# Nanobody design against ribosomal protein eS17

The target is small ribosomal subunit protein eS17 from a Nitrososphaerota archaeon.

Target sequence: MILNRVKKHSTELLNKYPDKFNVDFQQNKKIIDEIAKVRSKELRNQIAGYIASYINKQTKEQNKKIEEDIDQT

Starting nanobody, numbered sequentially: DVQLVESGGGSVQAGGSLRLSCAASGRISSYNFMAWFRQAPGKEREFVVAINMVDGTTSYADSVKGRFTISVDNAKDTVYLQMNSLKPEDTAVYYCAAVKLIGLGMRLKYYWGLGTQVTVSS

Computed backbone of the complex, before any changes:
């Protein structure tokens, strides 16, 4: 079960910084360190993991959409 | 924002082969998809192939399936398009694209290369 605190912070970061995060957990850790003041490394890692997992799941669901969304230039 | 520079284009006779390269200024593994598109004169830009950077799944347009192959070299941040059995209808400017999911809605955002010309003569 994902902690409500981790989900809340992750949702806030994705909403505030929609294009900063990516599929790579290690990069997301560094991004969080640059844009937010998270009190513990464990919480930072949990947020980075949640964001990466969310993006990875969504990427799998979008496999066919990329063929259809050519006009989004 | 990543910058993409394609190379390897040129002129070739029908039945020939070309290998396109797309060099990225950043980590291609941080994007959700890498893709190739093409645009012939007077036509809309069309999908050629994409690779899902998360699980390696590839999708090819029917017109190129079996003839074109996408591959990636994460260490060099480079994407390749091997084009075999080329036909005159493959003549186009080929564009590399990096594709990122953004925001809670997970919209696709495209980052385009400059393009490289491929000309196939009969």
């Amino acid at each position: 079960m994902i902690l409500n605190r981790v989900k809340k912070h992750s949702t806030e970061l994705l909403n505030k910084y929609p294009d900063k995060f990516n599929v790579d957990f290690q990069q997301n850790k560094k991004i969080i360190d640059e844009i937010a003041k998270v009190r513990s490394k464990e919480l930072r890692n949990q947020i980075a993991g949640y964001i990466a997992s969310y993006i990875n799941k969504q990427t799998k669901e979008q496999n066919k959409k990329i063929e259809e969304d050519i006009d989004q230039t | 924002d990543v910058q993409l520079v394609e190379s390897g284009g040129g002129s070739v006779q029908a039945g020939g082969s070309l290998r396109l390269s797309c060099a990225a200024s950043g980590r291609i593994s941080s994007y959700n998809f890498m893709a190739w598109f093409r645009q012939a004169p007077g036509k809309e830009r069309e999908f050629v192939v994409a690779i899902n950077m998360v699980d390696g799944t590839t999708s090819y347009a029917d017109s190129v399936k079996g003839r074109f192959t996408i591959s990636v070299d994460n260490a060099k941040d480079t994407v390749y398009l091997q084009m075999n059995s080329l036909k005159p209808e493959d003549t186009a400017v080929y564009y590399c694209a990096a594709v990122k999911l953004i925001g809670l809605g997970m919209r696709l955002k495209y980052y385009w290369g400059l393009g490289t010309q491929v000309t196939v003569s009969s």

All structures are computer models, and their effects on binding are predicted rather than measured.

## Positions in CDR3 and CDR1

The first variant carries p.Ile102Leu in the binder's CDR3, where isoleucine rests against the target's Asp19. Upon this mutation, the complex is predicted to form about as readily, so the starting design remains the template. Leucine keeps the Asp19 contact, probably because it is similarly sized and hydrophobic, though neighbouring contacts shift.

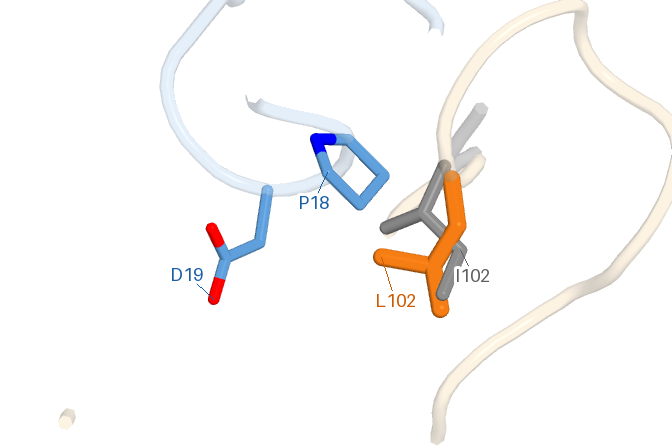
Binder mutation p.Ile102Leu beside target Pro18 and Asp19, with the old side chain gray, the new one orange and target residues blue. Dashes in these pictures mark polar contacts in a single prediction; the text goes by what most predictions agree on, which may be fewer bonds.

In CDR1, p.Asn32Tyr replaces an asparagine that touches and hydrogen-bonds to the target's Thr59. Put simply, the binder is expected to stick less tightly, and the template stays. No reliable binding arrangement emerges; the aromatic ring may be too bulky here.

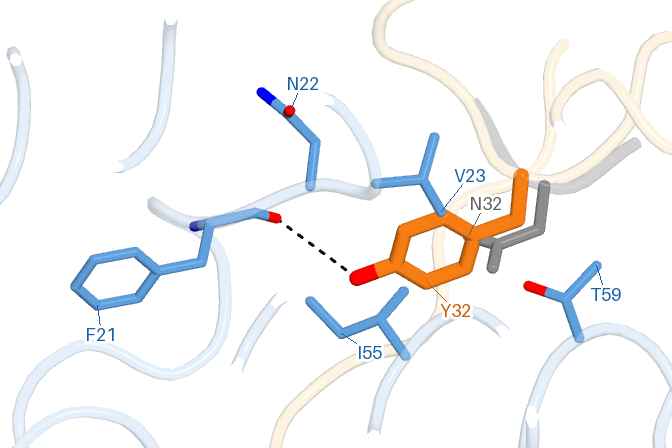
p.Asn32Tyr near target Asn22, Val23 and Thr59.

The next variant combines p.Asn32Ala with p.Phe33Asn, replacing both that asparagine and a phenylalanine lying along the target's helix at Thr59, Gln62, Asn63 and Ile66. The pair yields a binder predicted to grip more firmly, and it becomes the template. Ala32 only grazes the target, while Asn33 hydrogen-bonds to target Gln62 and Asn63 and still meets Ile66. An amide plausibly suits these polar neighbours, but neither mutation can be credited alone.

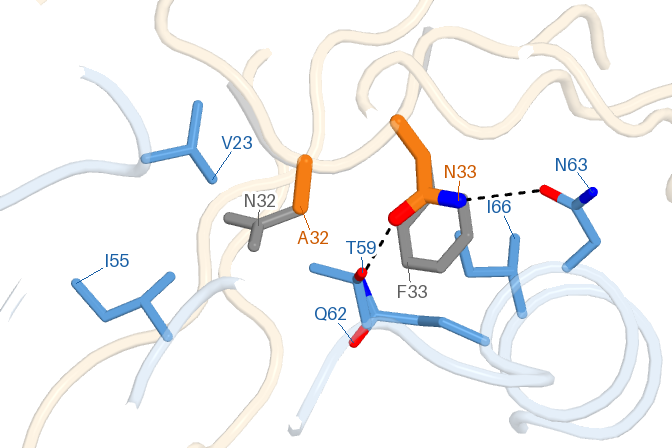
p.Asn32Ala and p.Phe33Asn facing target Thr59, Gln62, Asn63 and Ile66.

In CDR3, p.Ile102Val accompanies p.Tyr110His. In this template Ile102 touches target Pro18 and Asp19, while Tyr110 meets target Ile66 and Gln72 and hydrogen-bonds to Asp69. The variant is annotated as strongly affinity-lowering in the prediction and is dropped. Its placement is uncertain, leaving either substitution a possible cause.

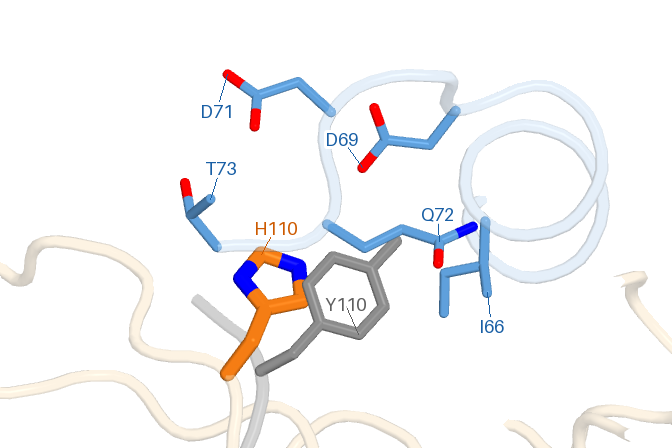
p.Tyr110His, overlaid on the template's pose, near target Ile66, Asp69 and Gln72.

Another variant pairs p.Ile102Phe, at the same Pro18 and Asp19 contact, with p.Leu104Ile. The binder's Leu104 nestles against target Thr11, Leu14 and Asn15, and its backbone hydrogen-bonds to target Tyr54. Upon these mutations, the modelled complex forms far less readily, and the template stands. No dependable pose results. Both residues stay hydrophobic, so shape may matter more than greasiness.

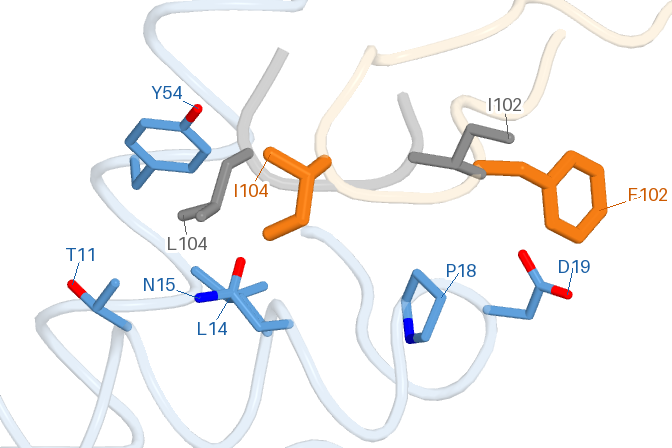
p.Ile102Phe and p.Leu104Ile among target Leu14, Pro18, Asp19 and Tyr54.

Back in CDR1, p.Ala32Asp alters a residue that brushes target Val23, Thr59 and Gln62, while p.Asn33Phe exchanges the amide bonded to target Gln62 and Asn63 for the original ring. The binder is predicted to stick much less tightly and is not kept. It has no settled pose. Phenylalanine cannot make those side-chain hydrogen bonds, and aspartate may be costly to bury, but their effects are not separated.

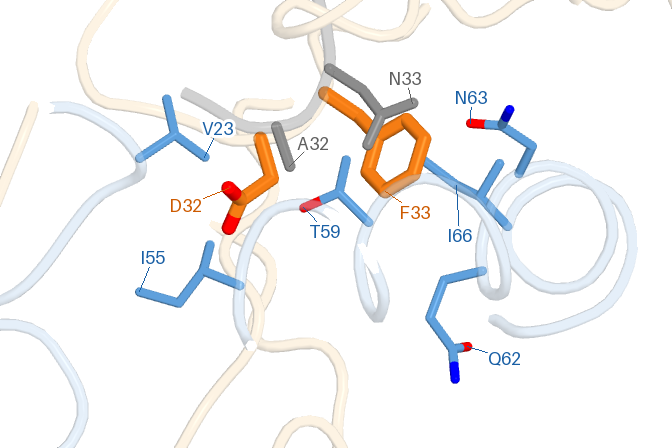
p.Ala32Asp and p.Asn33Phe near target Val23, Thr59, Gln62 and Asn63.

## CDR2 and the CDR3 loop

The CDR2 mutation p.Asn52Gln lengthens a residue that hydrogen-bonds to the backbone of target Thr59 and, through its own backbone, to target Asn63. It yields a binder expected to grip far less firmly than the template, which is retained. The model cannot place it convincingly. Since the amide is preserved, the extra methylene probably spoils a close fit against the helix.

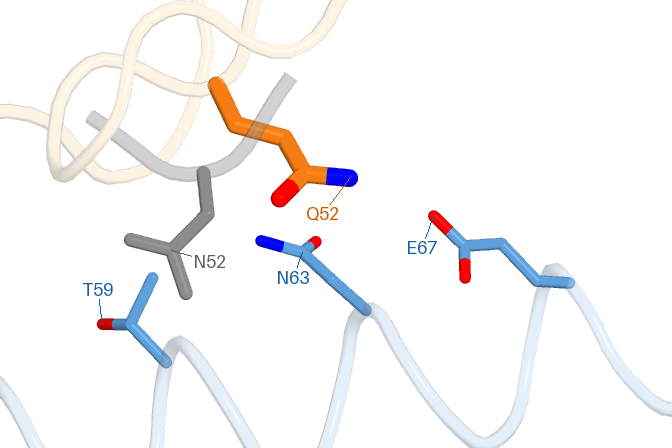
p.Asn52Gln beside target Thr59, Asn63 and Glu67.

Next, p.Leu104Val shortens the leucine lying against target Thr11, Leu14 and Asn15, and p.Tyr110His again replaces the tyrosine bonded to target Asp69. Computed as sharply affinity-lowering, this variant is discarded. No trustworthy pose appears. Valine may fall short of the target surface, although the histidine, shared with the earlier p.Ile102Val variant, could equally be responsible.

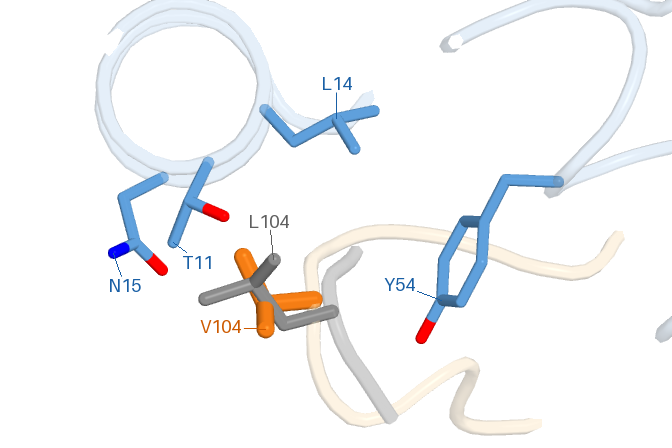
p.Leu104Val facing target Thr11, Leu14, Asn15 and Tyr54.

The CDR3 mutation p.Leu108Arg replaces a leucine that contacts only the target's Gln62. Upon this change, the complex is predicted to form more readily, giving a new template. Arg108 hydrogen-bonds to Gln62, lies along target Lys65 and forms a salt bridge with target Asp69. Its long, positively charged side chain likely exploits polar partners that leucine cannot.

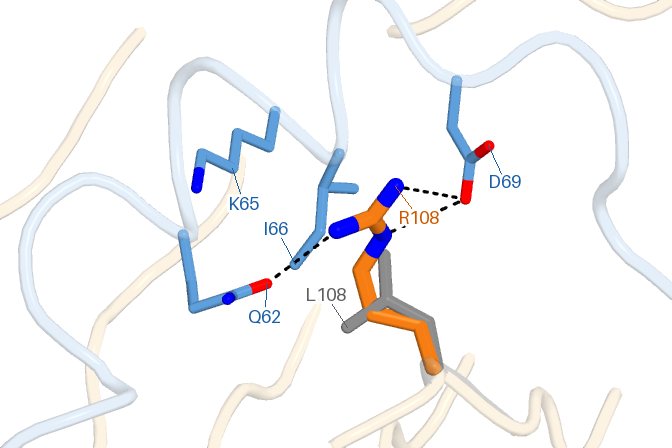
p.Leu108Arg with target Gln62, Lys65 and Asp69.

The mutation p.Ile102Phe now appears alone, at the contact with target Pro18 and Asp19. Put simply, it makes the binder stick far less tightly in the prediction, so the template is unchanged. No stable placement is found. Given that leucine is tolerated, this site seems to accept a medium aliphatic chain but not a broad ring.

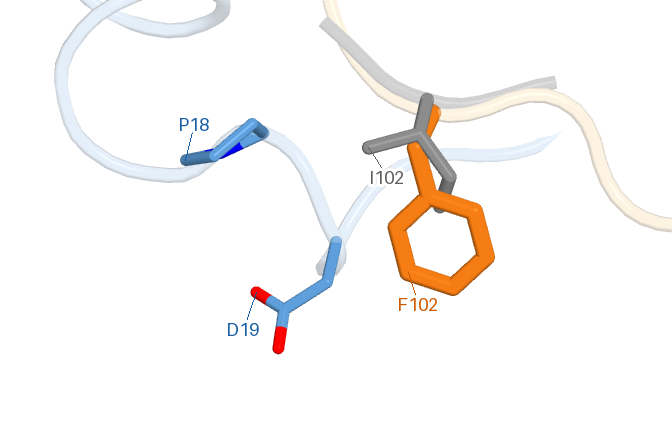
p.Ile102Phe beside target Pro18 and Asp19.

## Along the target's helix and C-terminal tail

One variant joins p.Ala32Gly, at a light contact with target Val23 and Thr59, to p.Leu101Ser, in a CDR3 leucine covering target Ile55, Gln58 and Thr59. This yields a binder with a much weaker predicted grip, and it is set aside. Its pose is unresolved. Lost hydrophobic cover and a more flexible CDR1 are both plausible causes.

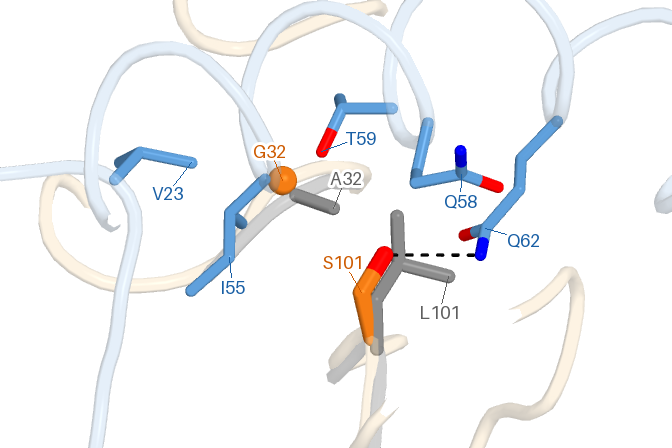
p.Ala32Gly and p.Leu101Ser near target Val23, Ile55, Gln58 and Thr59.

In CDR1, p.Asn33His changes the asparagine that currently hydrogen-bonds to target Asn63 and touches target Ile66. The variant is annotated as affinity-enhancing in the prediction and takes over as template. His33 keeps both interactions, leans on target Thr59 and hydrogen-bonds to its backbone. Imidazole appears to combine a ring's contact surface, as in phenylalanine, with asparagine's ability to hydrogen-bond.

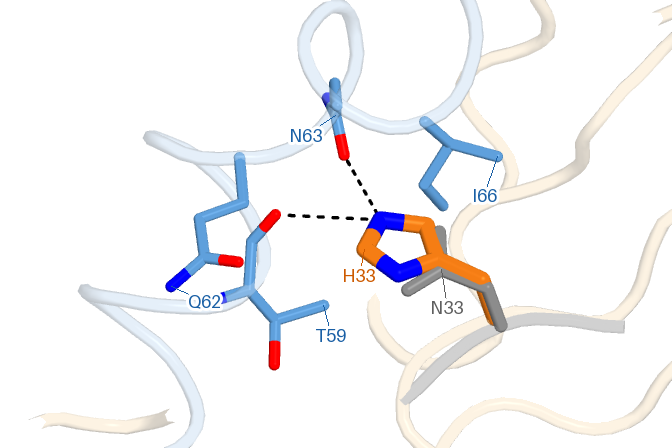
p.Asn33His against target Thr59, Asn63 and Ile66.

In CDR3, p.Gly105Glu changes a position with no persistent target contact, and p.Tyr110Ala trims the tyrosine that hydrogen-bonds to target Asp69 and touches Gln72. Upon these mutations, the modelled complex forms more readily, and both enter the template. Glu105 still makes no lasting contact. Ala110 sits against target Ile70 and Asp71, bonding to the latter through its backbone, while binder Arg107 reaches target Gln72. A smaller residue may let the target's tail approach, though an indirect contribution from glutamate cannot be excluded.

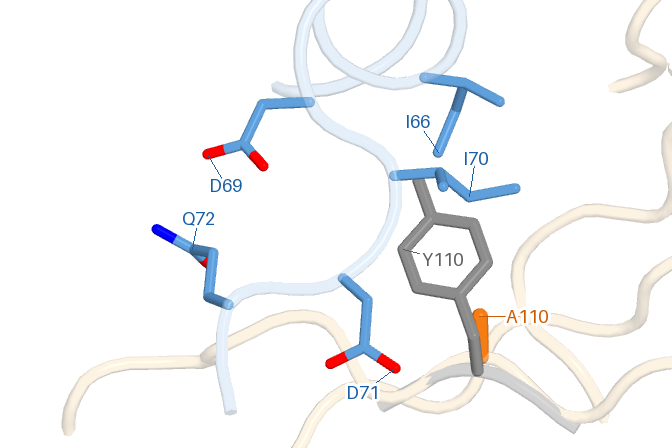
p.Tyr110Ala near target Asp69, Ile70, Asp71 and Gln72.

The following variant carries p.Arg108Gln and p.Ala110Ile. By now Arg108 engages target Gln62, Lys65, Ile70 and Gln72 besides its Asp69 salt bridge, and Ala110 adjoins target Ile70 and Asp71. The binder is expected to stick much less tightly, so the template holds. Gln108 retains Gln62 and Lys65 but loses the salt bridge and tail contacts, while Ile110 merely skims Ile70 and Gln72. Lost charge, added bulk or both probably loosen the tail.

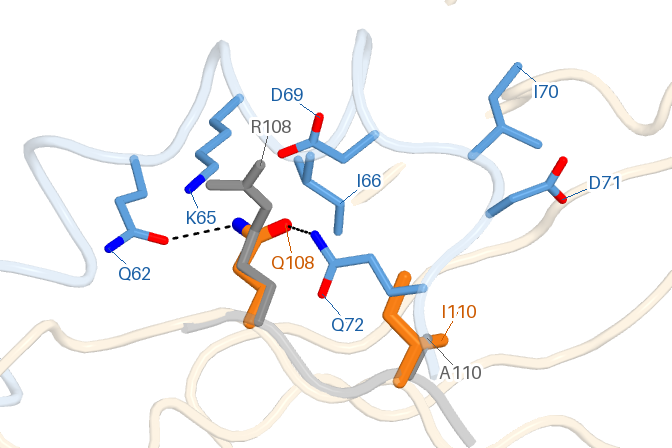
p.Arg108Gln and p.Ala110Ile among target Gln62, Lys65, Asp69, Ile70 and Asp71.

## The target's loop around Asp19

The CDR1 mutation p.Ser30Gly removes a side chain at the contact with target Asn22, while p.Gly103Ala changes a CDR3 glycine whose backbone hydrogen-bonds to that of target Pro18. They yield a binder predicted to grip far less firmly than the template, and neither is adopted. No clear pose emerges. Position 103 may need glycine's backbone freedom, but the serine's loss could also matter.

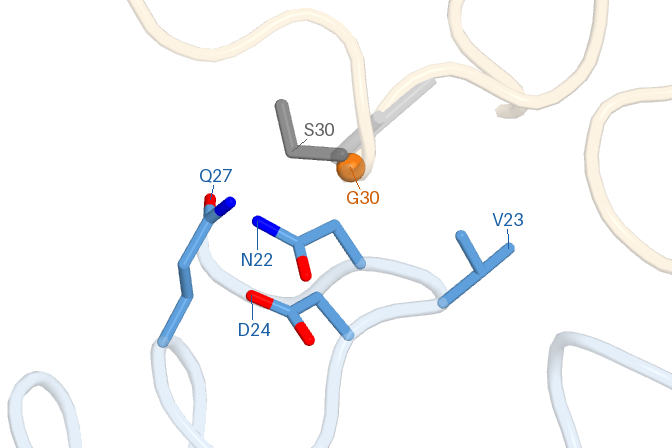
p.Ser30Gly near target Asn22, Val23 and Gln27.

The mutations p.Ser29Phe and p.Lys100Phe replace a CDR1 serine that grazes target Val23 and a CDR3 lysine that hydrogen-bonds to the backbone of target Asp19. This variant is computed to be strongly affinity-lowering and is not carried forward. Its orientation is undetermined. Phenylalanine lacks lysine's side-chain hydrogen-bond donor, and either ring might crowd the loop.

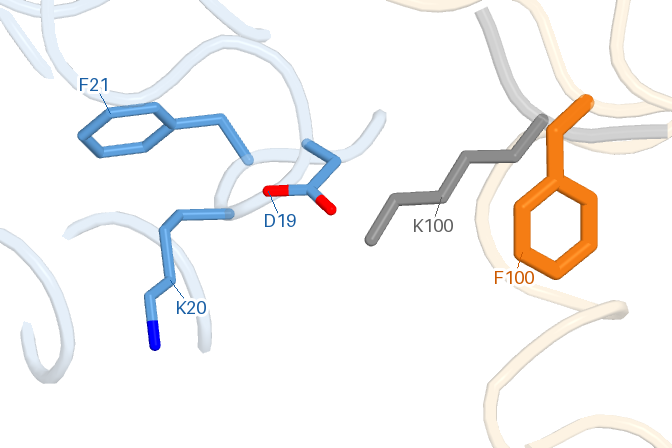
p.Lys100Phe beside target Asp19, Lys20 and Phe21.

## The whole interface

The best design carries p.Asn32Ala, p.Phe33His, p.Gly105Glu, p.Leu108Arg and p.Tyr110Ala relative to the start. It is predicted to bind far better, with a confidently modelled interface.

Final sequence: DVQLVESGGGSVQAGGSLRLSCAASGRISSYAHMAWFRQAPGKEREFVVAINMVDGTTSYADSVKGRFTISVDNAKDTVYLQMNSLKPEDTAVYYCAAVKLIGLEMRRKAYWGLGTQVTVSS

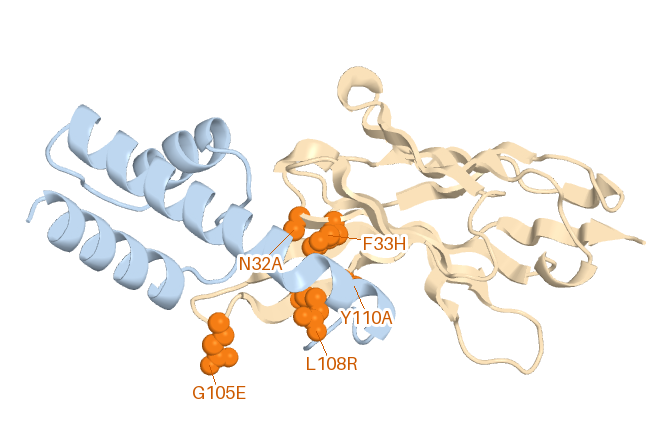
The final complex, with the target pale blue, the binder pale orange and side chains differing from the start as orange spheres.

Along the target's helix from Thr59 to Ile66, the predictions favor a compact hydrogen-bonding ring at binder position 33, ideally histidine among those tried, beside a small Ala32 and with Asn52 rather than glutamine. Toward the acidic tail, they favor a long positive Arg108 reaching target Asp69, together with a small Ala110. Binder Phe37, Val99 and Trp112 provide hydrophobic cover for target Ile70.

Elsewhere, the predictions favor isoleucine or leucine at binder position 102, against target Pro18 and Asp19. They also favor retaining the binder's hydrogen-bonding Lys100 and Gly103 and its hydrophobic Leu101 and Leu104, although these were changed only in pairs. The clearest substitutions to avoid are tyrosine at 32, glutamine at 52 and phenylalanine at 102, each of which lowers predicted affinity on its own.